# Exploring a minibinder's interface with HPr

The starting design is a helical minibinder of 93 residues that lays its first two helices against a mostly helical face of HPr, the phosphocarrier protein of the bacterial phosphotransferase system.

Target sequence: MKRFEYTIKAADGIHARPAGILVNKALKYKCSISMKYGDKEANVKKLFALMKLGVKQNDKISLFFDGEDEEDAYAEITANIGENY

Starting binder sequence: SRALERIRALNQPAAGAMQLLMEAAQKHAGREIDLSEFEEAEEQGSEEGWREIVELFEERLEEVIEAAEPSEEFEEKVQELRALIAEMEEILQ

A model of the two together, with the target as the first chain:
Amino acid sequence: MKRFEYTIKAADGIHARPAGILVNKALKYKCSISMKYGDKEANVKKLFALMKLGVKQNDKISLFFDGEDEEDAYAEITANIGENY
Amino acid sequence: SRALERIRALNQPAAGAMQLLMEAAQKHAGREIDLSEFEEAEEQGSEEGWREIVELFEERLEEVIEAAEPSEEFEEKVQELRALIAEMEEILQ
Repeated sequence: MKRFEYTIKAADGIHARPAGILVNKALKYKCSISMKYGDKEANVKKLFALMKLGVKQNDKISLFFDGEDEEDAYAEITANIGENY
Repeated sequence: SRALERIRALNQPAAGAMQLLMEAAQKHAGREIDLSEFEEAEEQGSEEGWREIVELFEERLEEVIEAAEPSEEFEEKVQELRALIAEMEEILQ
């Protein structure tokens, strides 16, 4: 299992377009990919679950990658987040 | 399946358009549109779940049109979402 912590820089937080890009990248991998925000958790492969988290600028999130391809998923997903969030 | 991949690809800009329309409705009339039904339908992971998402887009579009102040930008997003809904309906027949 791999863990990633990040503080959102994007002014609009997690909104539909960047969330959709993230979802499409996550769908390529077999591992479980989840995002935790406070007491809420969402499957990163589900667009509306991600949008519903309501993550704002300057909020902390954690991602968890668990499965056989977790290393590759971690590398791609964390790069995408750093570039777009 | 290829059909589901196409639906997911159309869903992204559709959700984006809906998000902007919901923000306009919230600003004008204080109308908040809850995403819980969209989330529940998406979680099904099935064609039936996607048919529900299309129906939800249709219902919420009518709500935001009623609740928002018209503008050229708003009308452009309405037309964009209508076109995306039509494409999704065609795939899901």

Binder helix 1 runs past target L27, N24, G20 and H15, while helix 2 covers target K46 through K52. Side chains from both, joined by I53 of helix 3, surround target F48.

All structures and outcomes here come from computation, with nothing measured experimentally. Each design makes substitutions in the reference, the best binder so far, which is initially the starting design.

## L35->F/E43->V

Problem: In binder helix 2, L35 rests against target M51 and K52, and E43 grazes target K46. Does L35->F/E43->V reduce predicted binding?

Solution: Yes, sharply. The model cannot place this binder reliably. The larger ring may crowd the interface, or the lost negative charge may matter, but this pair cannot separate the two.

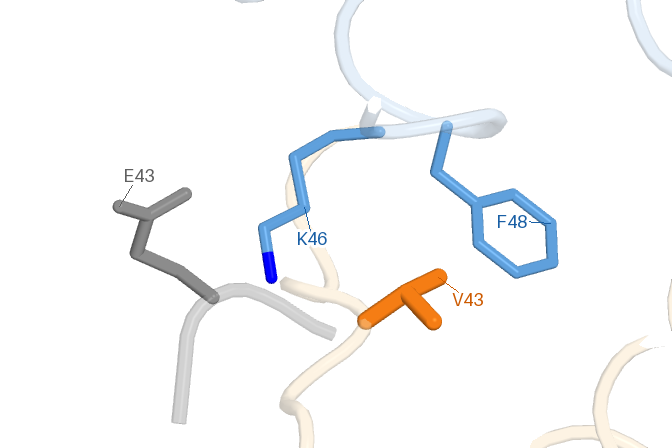
E43->V is overlaid on the earlier pose, with the old side chain gray, the new one orange and target K46 and F48 blue. Throughout, dashed lines are the polar contacts of just the one model drawn; only those that persist from model to model count as bonds in the text.

## S36->E

Problem: S36 in binder helix 2 hydrogen-bonds to target K52. If the binder carried S36->E, would predicted binding get stronger?

Solution: No, it would stay about the same, so the reference stands. Glutamate lies against target K52 and forms a salt bridge, perhaps merely trading one polar interaction for another of similar worth.

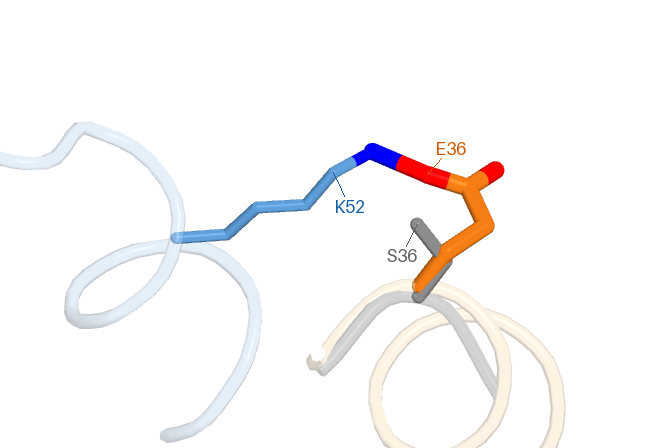
S36->E is shown beside target K52.

## E43->R

Problem: Binder E43 makes only glancing contact with target K46. Is predicted binding worse or better with E43->R?

Solution: Far worse, and no dependable pose emerges. So slight a contact does not explain the loss, although replacing a negative charge with a positive one near a lysine could introduce repulsion.

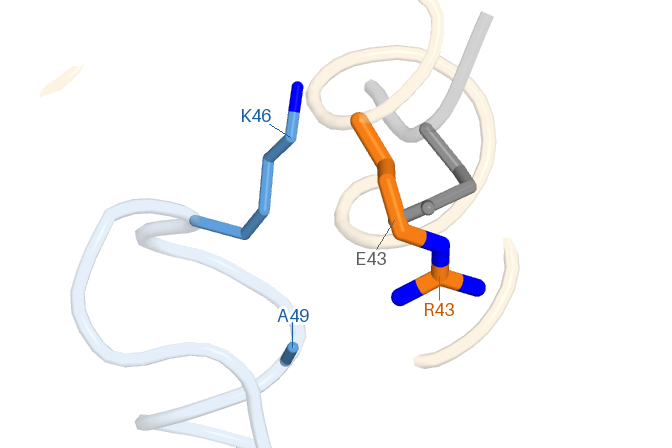
E43->R is overlaid on the earlier pose near target K46 and A49.

## A15->F/E43->W

Problem: A15 in binder helix 1 nestles against target F48 and M51, while binder E43 skims target K46. What is the predicted binding outcome of A15->F/E43->W?

Solution: A large reduction, with the binder's placement uncertain. Phenylalanine may not fit alanine's space, but losing binder E43 could also be responsible.

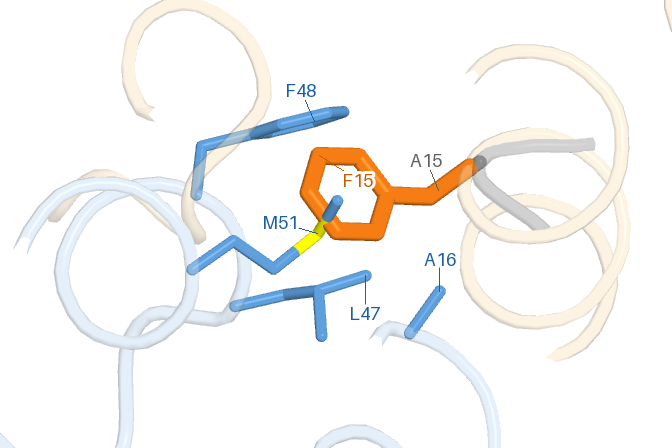
A15->F is overlaid on the earlier pose among target A16, L47, F48 and M51.

## Q12->S/E42->I

Problem: Q12 in binder helix 1 hydrogen-bonds to target N24 and the G20 backbone. E42 in binder helix 2 bonds to the backbone of target L47 and F48. Good or bad for predicted binding: Q12->S/E42->I?

Solution: Very bad, with no convincing complex. Isoleucine's side chain cannot hydrogen-bond and serine has less reach than glutamine, so either substitution could remove an anchor.

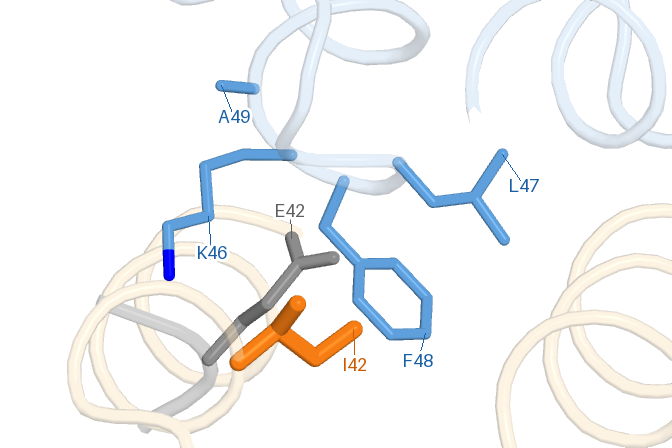
E42->I is overlaid on the earlier pose beside target K46, L47, F48 and A49.

## E39->I/E43->D

Problem: E39 in binder helix 2 touches target F48 and A49 and forms a salt bridge with target K52. Binder E43 brushes target K46. Does E39->I/E43->D reduce modelled binding?

Solution: Yes, greatly, and the pose is unresolved. Isoleucine may fit poorly, or aspartate may be too short to replace glutamate despite sharing its charge.

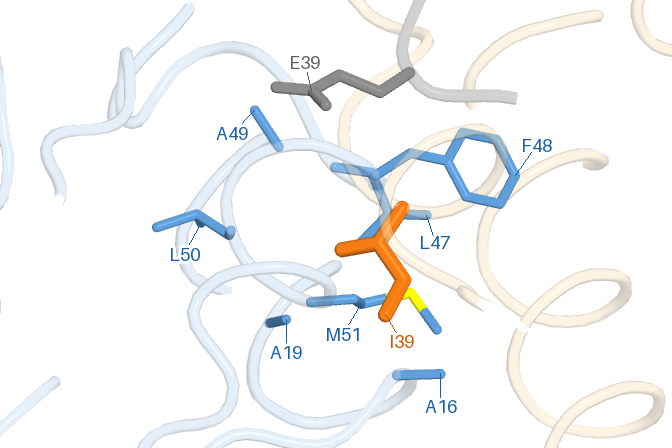
E39->I is overlaid on the earlier pose near target L47, F48, A49 and M51.

## L35->H

Problem: Binder L35 leans on target M51 and K52. If the binder carried L35->H, would predicted binding get stronger?

Solution: No, it would weaken severely, leaving no trustworthy pose. A polar ring probably suits methionine and lysine's hydrocarbon stem less well than leucine does.

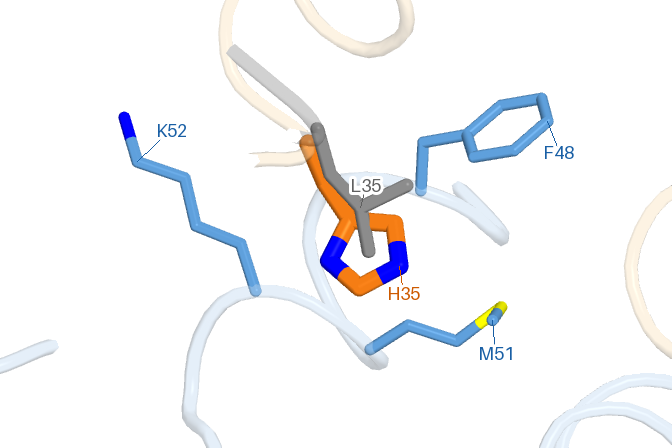
L35->H is shown with target F48, M51 and K52.

## F38->Y

Problem: F38 in binder helix 2 meets the ring of target F48. Is modelled binding worse or better with F38->Y?

Solution: Worse. Tyrosine still meets target F48, so the contacts offer no explanation. Its hydroxyl may be costly to bury in nonpolar surroundings.

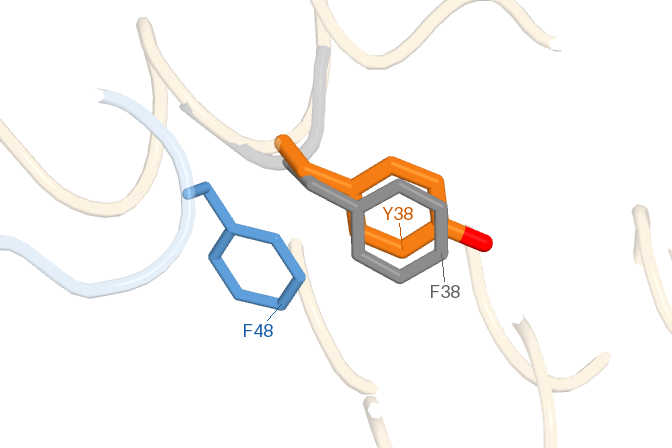
F38->Y is shown against target F48.

## E39->V

Problem: Binder E39 pairs with the charge of target K52 while lying against target F48 and A49. What is the predicted binding outcome of E39->V?

Solution: An improvement, and this design becomes the reference. Valine gives up the salt bridge but touches all three residues, suggesting that a compact nonpolar group suits this patch. The earlier loss with isoleucine may reflect its extra bulk or the accompanying E43->D.

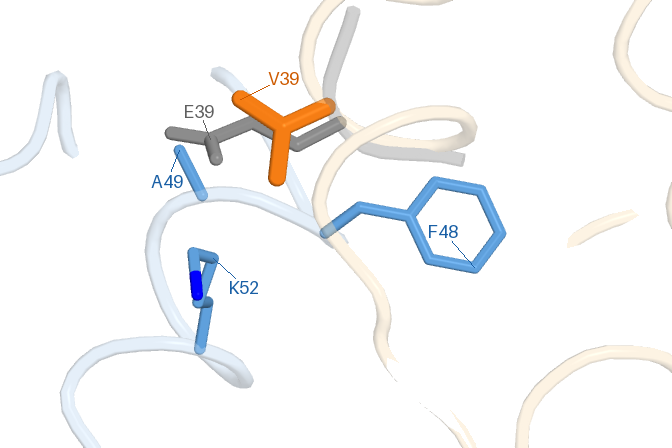
E39->V is shown with target F48, A49 and K52.

## R8->M

Problem: In the reference, R8 of binder helix 1 only just reaches target L27. Good or bad for predicted binding: R8->M?

Solution: Very good, and the substitution is carried forward. Methionine settles against target N24 and L27, and its backbone hydrogen-bonds to that asparagine. Binder L4 gains contact with target L27, and binder A15 with target L47. Binder N11 leaves target F48 and bonds to target N24, while binder Q12 loses both its hydrogen bonds. Removing a long, charged side chain may let the helix seat better.

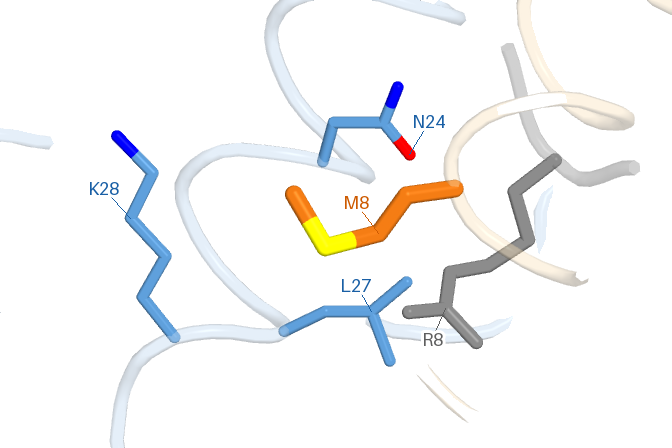
R8->M is shown near target N24, L27 and K28, with the old binder overlaid on the new pose.

## F38->I/E42->T

Problem: Binder F38 touches target F48, and binder E42 hydrogen-bonds along target K46, L47 and F48. Does F38->I/E42->T reduce predicted binding?

Solution: Yes, by a wide margin. Both new residues touch target F48, but position 42 loses its hydrogen bonds. Despite new contacts along helix 1, binder M8 leaves target L27, and binder L35 leaves target M51 and K52. The missing bonds are a plausible cause, though losing the ring may contribute.

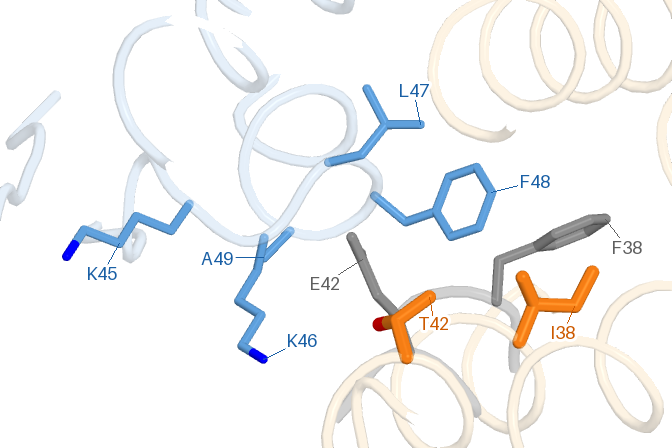
F38->I/E42->T is shown along target K45 through A49.

## M18->L/M22->Q

Problem: In binder helix 1, M18 contacts target F48 and M51, while M22 has no consistent target partner. If the binder carried M18->L/M22->Q, would predicted binding get stronger?

Solution: Yes, and both substitutions enter the reference. Leucine keeps those contacts and adds target A16, while glutamine grazes target M51. Binder Q19 shifts from target A16 to R17, and binder E80 forms a salt bridge with that arginine. Binder E42 trades its bond to target K46 for one to the target A49 backbone. Closer packing and the new charge pair may help, but neither substitution can be credited alone.

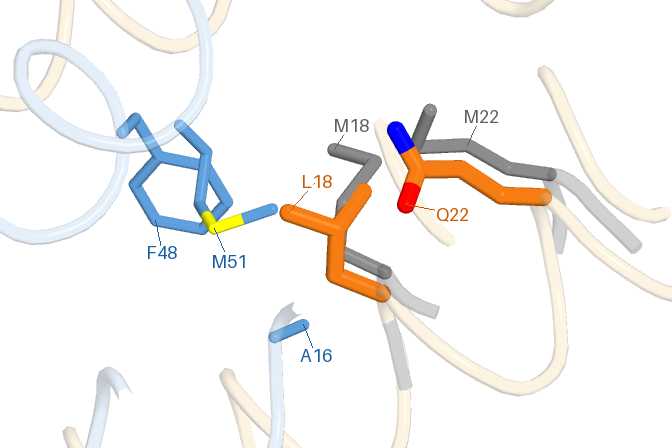
M18->L/M22->Q is shown with target A16, F48 and M51.

## E42->H

Problem: Binder E42 now hydrogen-bonds to the backbone of target L47, F48 and A49. Is predicted binding worse or better with E42->H?

Solution: Much worse. Histidine stays against target K46, L47 and F48 but makes none of those bonds, and the salt bridge to target R17 disappears. A carboxylate can accept bonds from several backbone NH groups at the start of a helix, which histidine probably cannot match.

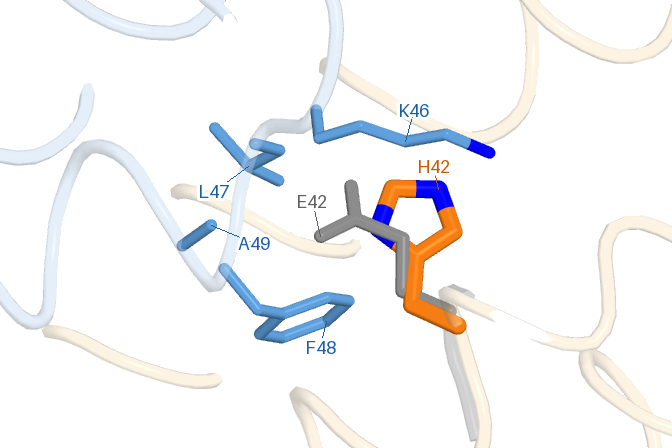
E42->H is shown beside target K46, L47, F48 and A49.

## A15->S

Problem: Binder A15 now sits against target L47. What is the modelled binding outcome of A15->S?

Solution: No meaningful shift, so alanine stays. Serine keeps the same contact, suggesting that a second small side chain fits but its hydroxyl adds little.

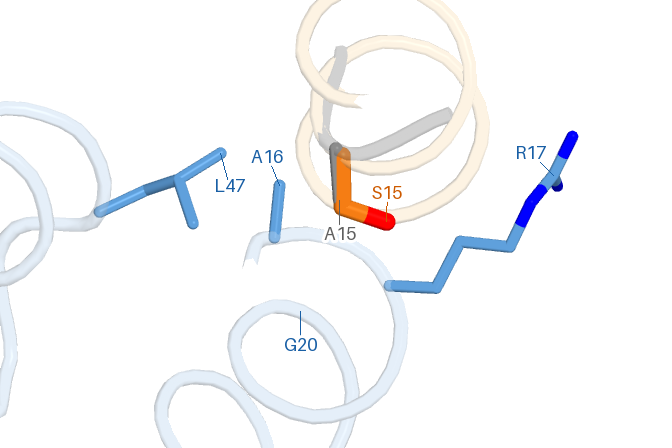
A15->S is shown among target A16, R17, G20 and L47.

## L35->F

Problem: Binder L35 still lies against target M51 and K52. Good or bad for predicted binding: L35->F alone?

Solution: Bad. Phenylalanine retains both partners, but binder Q19 no longer packs against target R17, and binder E80 loses its salt bridge. The larger ring may tilt the binder enough to loosen distant contacts.

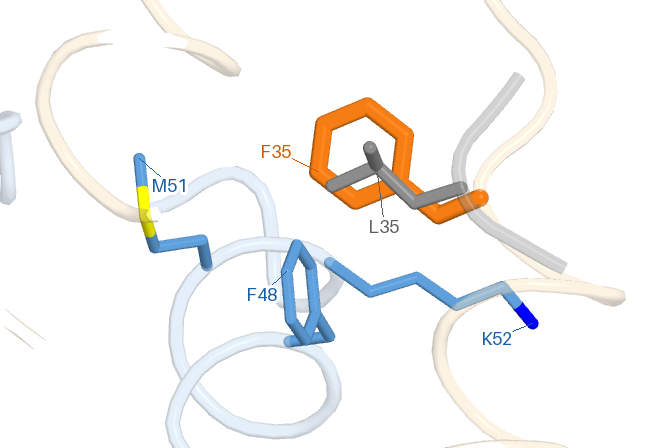
L35->F is shown with target F48, M51 and K52.

## M8->N

Problem: Binder M8 touches target N24 and L27, with a backbone hydrogen bond to the former. Does M8->N reduce predicted binding?

Solution: No, binding is expected to hold, and the reference keeps methionine. Asparagine retains only target L27, which binder L4 no longer touches. The earlier gain may therefore owe more to removing arginine than to methionine's own contacts.

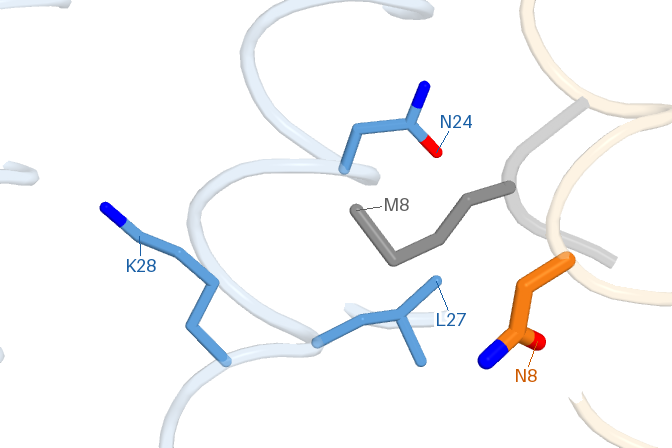
M8->N is shown near target N24, L27 and K28.

## What HPr wants from a binder

The best design carries R8->M/M18->L/M22->Q/E39->V. Its interface is confidently modelled, and its predicted binding is far better than that of the start.

Final binder sequence: SRALERIMALNQPAAGALQLLQEAAQKHAGREIDLSEFVEAEEQGSEEGWREIVELFEERLEEVIEAAEPSEEFEEKVQELRALIAEMEEILQ

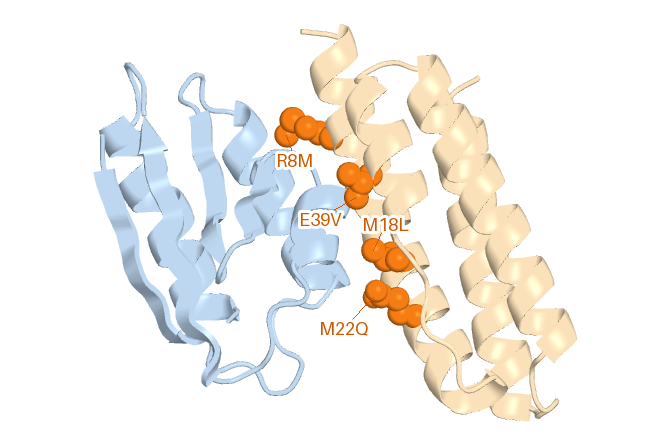
The final complex shows the target in pale blue and the binder in pale orange, with side chains that differ from the start as orange spheres.

The predictions favor a nonpolar enclosure for target F48, built from binder L18, F38, V39, W50, I53 and F57. Shape appears to matter: on the binder, they prefer compact valine at 39, phenylalanine over tyrosine at 38, and leucine over either ring tried at nearby 35. Leucine at 18 is supported only together with glutamine at 22.

The clearest polar preference is binder E42, which grips the target backbone from L47 to A49. A salt bridge from binder E80 to target R17 also accompanies the best design. Elsewhere on the binder, the predictions favor uncharged methionine or asparagine over arginine at 8, and accept small alanine or serine at 15. They argue against replacing binder E42 or E43, since every design that does so fares far worse, although E43's slight contact leaves its role unexplained.